# Editing a minibinder against a SnoaL-like polyketide cyclase

The target, a SnoaL-like polyketide cyclase from Planctomycetaceae: MGNTQTATSFMQMVTAGNIQQAYDEYVSDNFIHHNIYYPGDREALLTAMIENHEQFPSKILDIKRTISENDLVMVHSLIKLDTEHDGVAAVHIFRFENDQIAELWDMTQAIDLDSPNENGLI

The starting binder, 73 residues long: SEEEERIARIRRRLGNGPAAEMVYMGVKGRPKNERSAEAKARFLRDLASIDPDDPNLAAKAREFYRRFVRARR

Co-folded model of the target and the binder:
């Protein structure tokens, strides 16, 4: 399984609520992350994702595109908290070591339906 | 309504992140009884009272959400 498929499988699995399994299978023990709302260690983000799924058990993930370069994979997606939510545009950048996720940067921007841009945010 | 318009403006200013998610949860939730309905109505009024340009918007919205959760217990 290549790094791009690992990245998309990880995202699909965490969205489905199988978060511990996704970490066990795809995420390095030495994993670090850059989400500004949580401590940067592996267990902090794992816990945050589990708690987020408890709050929003029916999130919708729509992966629009991926880009890979060397040990980096970027996943560009639309994420909705539920079917009624307008959503956010998200970029997840994964760095791989030994075929496992070793590092994550994530950035999101909320969808604004009042935007004059007919092409939308994503 | 004016309250709904203020809440929409607040939500646009919050954008995304934990505060925005809490506000979304509070606004979309359907009350199960009169106590929960009163708590939600109070939450919505408190939320709408925040100046959208307040530099502490996120912190205030989070605090009002926490009060809402406690009040409906």

The site on the target includes helical Asn52 and Gln55, Thr108 on a strand, and loop residues Tyr37, Phe56, Leu81, Asp82, Glu84, His85, Asp112 and Asp114. The binder faces it mainly with its second helix, along with Arg12 on the first helix and Asn16 in the loop between them.

All the complexes here are computer models, so every contact and binding outcome is a prediction rather than a measurement. Each round edits the baseline, the best design so far, and is judged against it.

## Round 1: E21P

What is the verdict on E21P: tighter, looser or the same binding?

Result: Much looser, by prediction. The binder's Glu21, in the second helix, hydrogen-bonds to target Asn52 and rests against Phe56 and Leu81. With proline, the model finds no reliable docking position. Proline cannot make that side-chain bond and may also distort the helix.

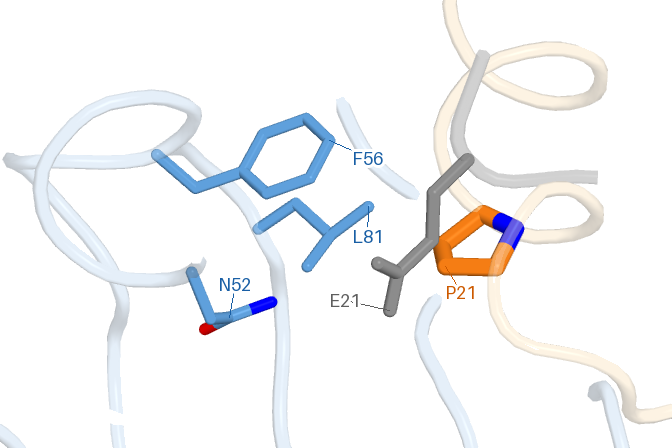
E21P near target Asn52, Phe56 and Leu81, with the old side chain gray, the new one orange and target residues blue. These views use one predicted model apiece and draw its polar contacts as dashes; the text counts only contacts that most of the models share.

## Round 2: E21N and Y24F

How would you describe the impact of E21N with Y24F?

Result: Strongly negative, the prediction says, with no dependable complex. One turn beyond Glu21, the binder's Tyr24 lies against target Leu81, Asp82 and His85, hydrogen-bonding to Asp82 and the His85 backbone. Phenylalanine lacks its hydroxyl, while the shorter Asn21 may not reach target Asn52. This round cannot separate the two effects.

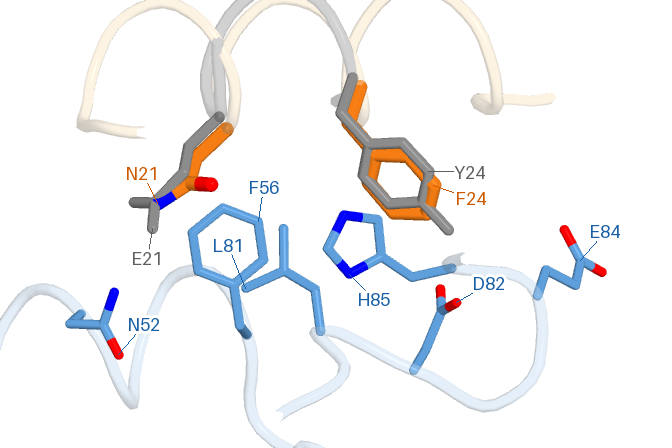
E21N and Y24F near target Asn52, Phe56, Leu81, Asp82, Glu84 and His85.

## Round 3: M25E

I need a binder at least as good as the baseline. Does M25E clear that bar?

Result: Yes, it is predicted to surpass it. Met25, in the binder's second helix, touches target Gln55 and Phe56. Glu25 keeps only the Phe56 contact, but Tyr65, on the binder's fourth helix, gains a hydrogen bond to Gln55. That new bond may explain the improvement. M25E joins the baseline.

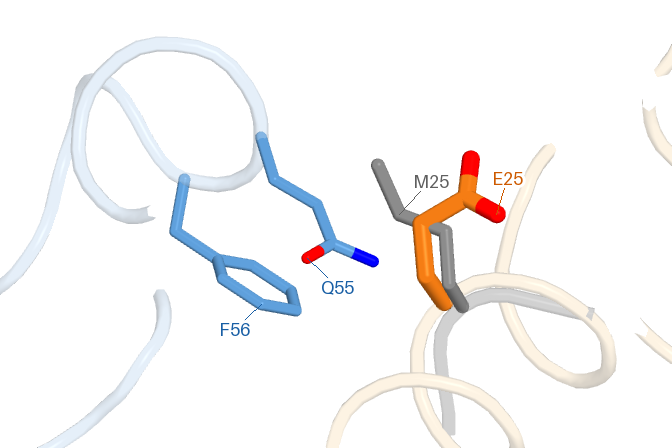
M25E beside target Gln55 and Phe56.

## Round 4: R12K

Would R12K help or hurt the interaction with the target?

Result: It is expected to hurt badly. The binder's Arg12 forms a salt bridge with target Asp114 in the starting design but has no stable contact in this baseline. Lysine keeps the positive charge, yet the docking becomes uncertain. The contacts do not explain why.

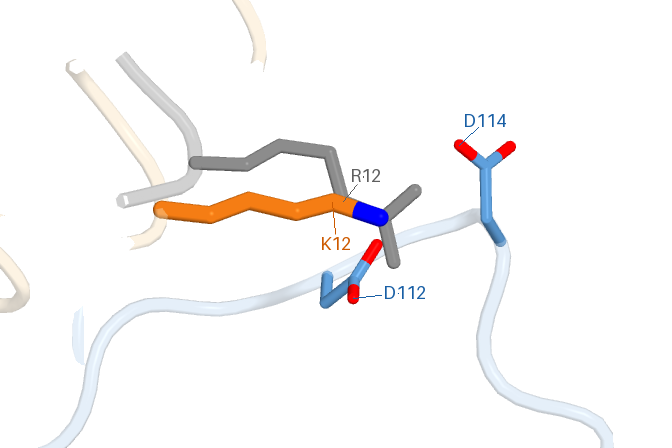
R12K near target Asp112 and Asp114.

## Round 5: P18L and Y65I

Do P18L and Y65I make binding tighter, looser or the same?

Result: Far looser in the model, which settles on no convincing pose. The binder's Pro18, early in the second helix, sits against target Tyr37, a common pairing of proline and aromatic rings. Leucine changes that shape, and Ile65 cannot make Tyr65's hydrogen bond to target Gln55. Either edit could be responsible.

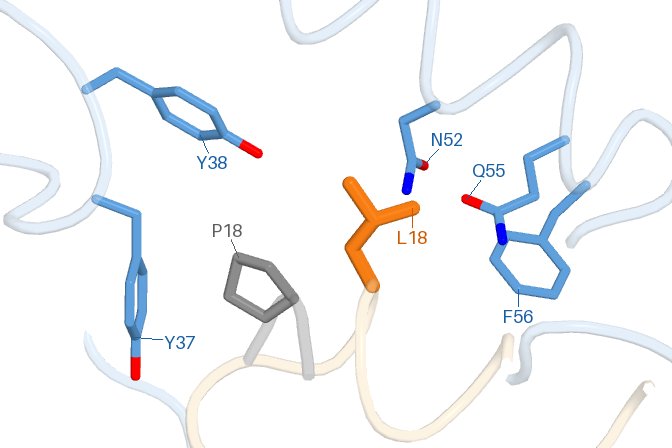
P18L, overlaid on the earlier pose, near target Tyr37, Tyr38, Asn52, Gln55 and Phe56.

## Round 6: R12Y

What impact does R12Y have on binding?

Result: Very negative, most likely. Tyrosine puts a bulky, neutral ring on the binder's first helix near acidic target residues, and no trustworthy complex emerges. Since Arg12 has no lasting contact to lose here, the cause is unclear.

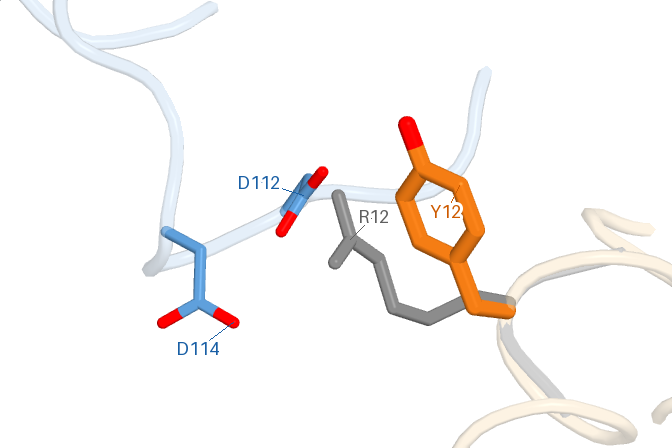
R12Y, overlaid on the earlier pose, near target Asp112 and Asp114.

## Round 7: R12Q

Is the R12Q variant at least as good as the baseline?

Result: Yes, it roughly matches it in predicted binding. The binder's Gln12 hydrogen-bonds to target Asp112, where arginine has no steady partner. A neutral polar side chain thus seems acceptable here, but it brings no clear gain and Arg12 stays.

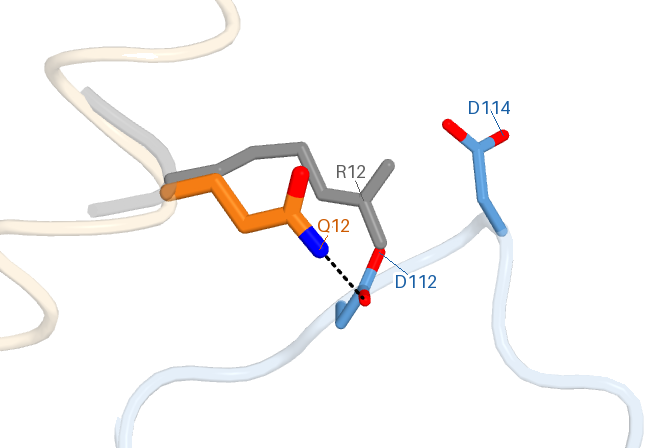
R12Q near target Asp112 and Asp114.

## Round 8: N16H

Would N16H help or hurt?

Result: Hurt, according to the model. The binder's loop residue Asn16 touches and hydrogen-bonds to target Thr108. His16 does the same, adding hydrogen bonds to the Thr108 backbone and, through its own backbone, to target Tyr37. The added bonds do not account for a decline; perhaps the larger ring fits awkwardly against the strand.

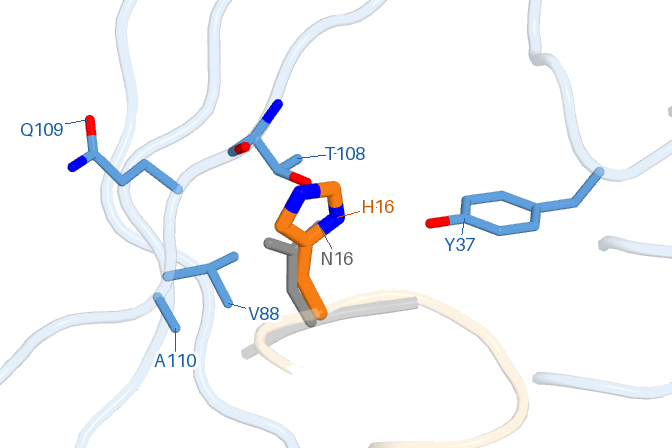
N16H among target Tyr37, Val88, Thr108, Gln109 and Ala110.

## Round 9: Y65F

What is the verdict on Y65F?

Result: Much looser binding is predicted, and the binder has no well-defined placement. Phenylalanine keeps the ring of the binder's Tyr65 but drops the hydroxyl that can bond to target Gln55. That bond probably matters, which would also fit the outcome with Ile65 in round 5.

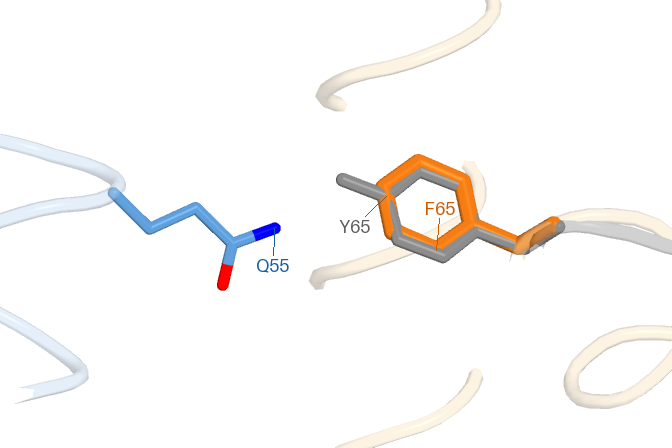
Y65F, overlaid on the earlier pose, near target Gln55.

## Round 10: Y24R

How would you describe the impact of Y24R?

Result: Sharply negative in the prediction. Arginine might seem a natural partner for target Asp82, but no credible pose forms. Its flexible chain probably cannot reproduce the way the binder's Tyr24 fits against target Leu81 and His85 while holding a hydroxyl in place.

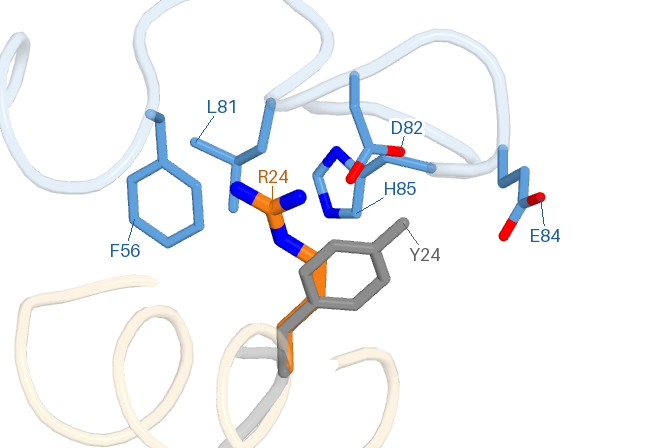
Y24R, overlaid on the earlier pose, near target Phe56, Leu81, Asp82, Glu84 and His85.

## Round 11: Y24D and E25L

Does Y24D with E25L meet the bar set by the baseline?

Result: No, it is predicted to fall far short, with the docking unresolved. The binder's Asp24 gives up the ring and brings a negative charge near target Asp82. Leu25 replaces the glutamate resting on target Phe56. The aspartate is a plausible culprit, but neither edit is tested alone.

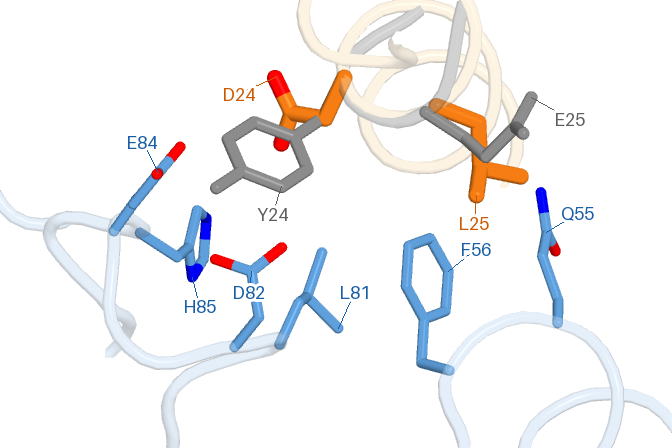
Y24D and E25L, overlaid on the earlier pose, near target Gln55, Phe56, Leu81, Asp82, Glu84 and His85.

## Round 12: Y24F

Would Y24F on its own help or hurt?

Result: Hurt, and heavily, in the model. Removing just the hydroxyl from the binder's Tyr24 is enough to leave the pose in doubt. This suggests that its hydrogen bonds to target Asp82 and the His85 backbone matter, and that a ring alone is insufficient.

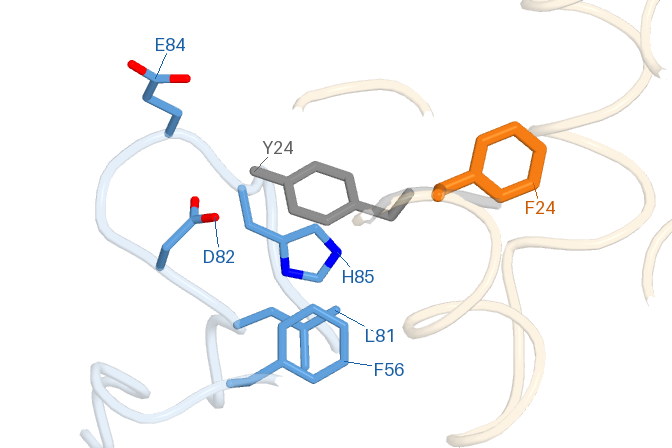
Y24F, overlaid on the earlier pose, near target Phe56, Leu81, Asp82, Glu84 and His85.

## Round 13: G29S

Is binding tighter, looser or the same with G29S?

Result: Tighter, as modelled. Position 29 lies in the loop after the binder's second helix, and neither glycine nor serine holds a contact with the target. Serine may help indirectly by restricting the loop's flexibility. G29S joins the baseline, in which the binder's Arg12 now forms salt bridges with target Asp112 and Asp114.

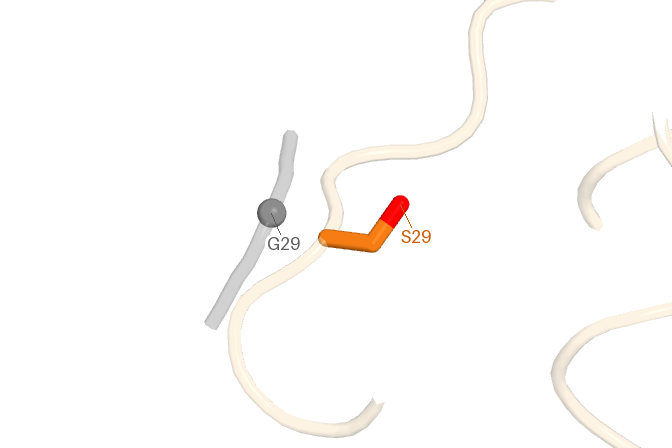
G29S, with no target residue close enough to be drawn.

## Round 14: E21L

What impact does E21L have?

Result: Strongly negative, by prediction, with no reliable complex. Leucine suits a helix and could in principle lie against target Phe56 and Leu81, but it cannot hydrogen-bond to Asn52. The polar tip of the binder's Glu21 appears to matter here.

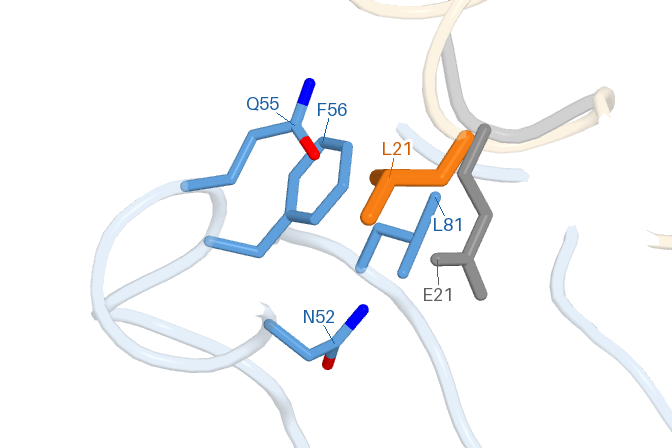
E21L, overlaid on the earlier pose, near target Asn52, Gln55, Phe56 and Leu81.

## Round 15: R12M and E21R

Does R12M with E21R at least match the baseline?

Result: No, predicted binding falls well below it, and the pose is uncertain. The binder's Met12 cannot form salt bridges with target Asp112 and Asp114, while Arg21 puts a longer, oppositely charged side chain by target Asn52. Either or both could do the damage.

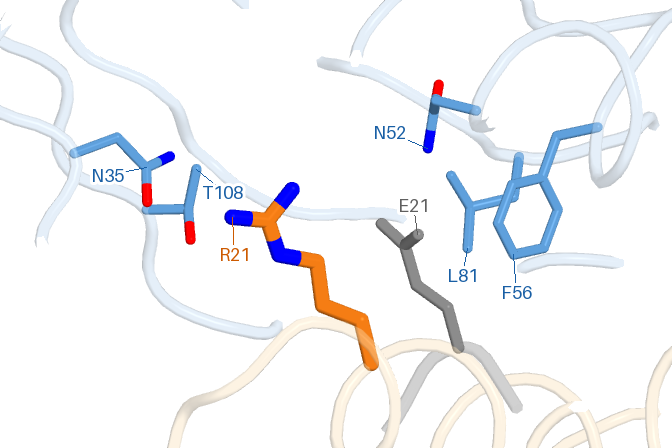
E21R near target Asn35, Asn52, Phe56, Leu81 and Thr108.

## Round 16: Y24Q

Would Y24Q help or hurt?

Result: It is expected to hurt greatly. Glutamine can hydrogen-bond, but it lacks the reach and flat surface that the binder's Tyr24 offers target Leu81, Asp82 and His85, and the model cannot place the variant with confidence. Together with Y24F, this suggests that the ring and hydroxyl work as a pair.

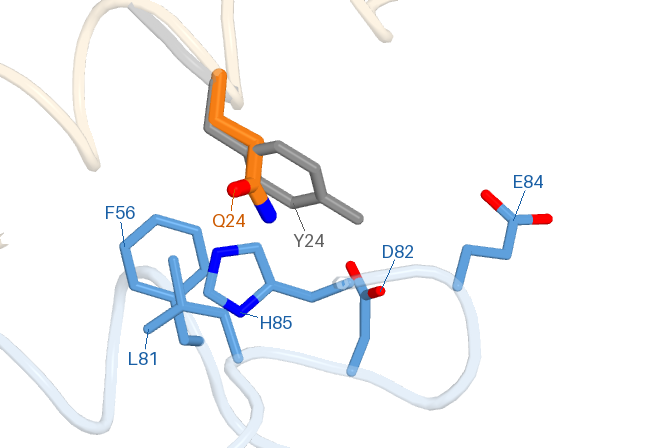
Y24Q, overlaid on the earlier pose, near target Phe56, Leu81, Asp82, Glu84 and His85.

## Round 17: R12K and N16S

What is the verdict on R12K with N16S?

Result: Tighter, the model predicts. The binder's Lys12 keeps the salt bridges to target Asp112 and Asp114. The smaller Ser16 keeps a hydrogen bond to target Thr108 without asparagine's packing against it. Neither edit can be credited alone. R12K fares badly in round 4, so its effect seems to depend on context, which now includes Ser16 and Ser29. Both edits join the baseline.

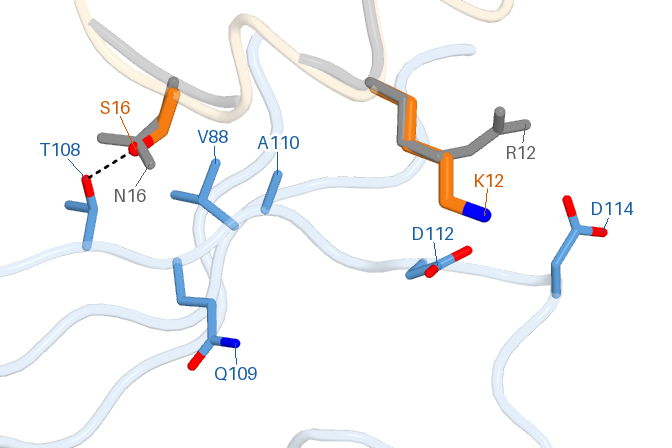
R12K and N16S near target Val88, Thr108, Gln109, Ala110, Asp112 and Asp114.

## Round 18: M22E

How would you describe the impact of M22E?

Result: Positive, most likely. Met22, in the binder's second helix, has no consistent target contact, and Glu22 only grazes target Gln55. So light a touch explains little, though glutamate may suit the edge of the interface better than oily methionine. M22E joins the baseline.

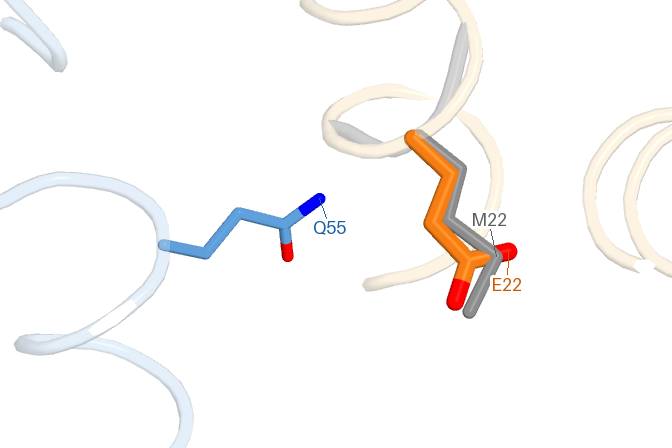
M22E near target Gln55.

## Round 19: Y24P

Does Y24P clear the bar set by the baseline?

Result: No, it is predicted to miss by a wide margin, with no dependable pose. Proline removes the ring and hydroxyl with which the binder's Tyr24 engages target Leu81, Asp82 and His85, and it probably disrupts the helix too.

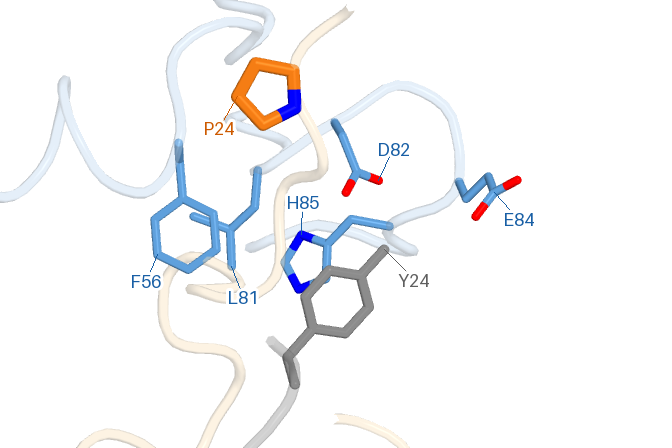
Y24P, overlaid on the earlier pose, near target Phe56, Leu81, Asp82, Glu84 and His85.

## The final design

The best design comes from round 18 and carries R12K, N16S, M22E, M25E and G29S. It is predicted to bind far better than the starting design, with a confidently modelled interface.

Its sequence: SEEEERIARIRKRLGSGPAAEEVYEGVKSRPKNERSAEAKARFLRDLASIDPDDPNLAAKAREFYRRFVRARR

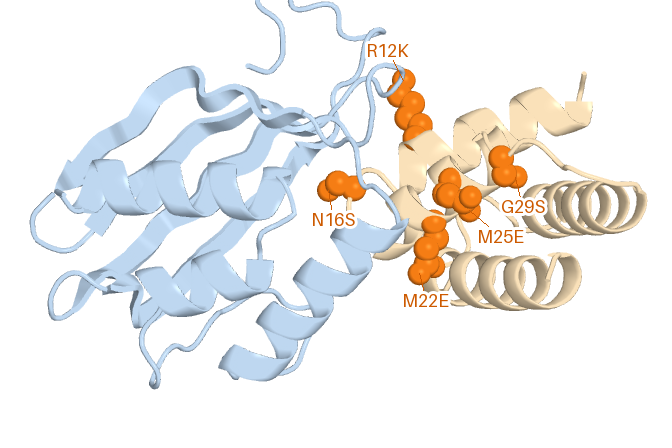
The final complex, with the target pale blue, the binder pale orange and side chains that differ from the start as orange spheres.

## What does this target want from a binder?

The predictions favor side chains that combine close packing with a well-placed polar group. That means tyrosine at binder position 24, against target Leu81, Asp82 and His85, and glutamate at 21, bonding to Asn52 beside Phe56 and Leu81. They also favor tyrosine at 65, bonding to target Gln55, a contact that appears once binder Glu25 lies against Phe56.

Around this core, the models favor a small hydrogen-bonding residue at binder position 16 for target Thr108, and a positive charge at 12 for Asp112 and Asp114, although lysine's success depends on context. Serine at 29 and glutamate at 22 improve predicted binding with little or no direct contact. The binder's Pro18 rests on target Tyr37, and its Lys28 ends up paired with target Glu84 instead of Asp82, but neither is edited in isolation.

The predictions argue against replacing the binder's Glu21 or Tyr24, removing the hydroxyl from Tyr65, or placing tyrosine at 12 or histidine at 16.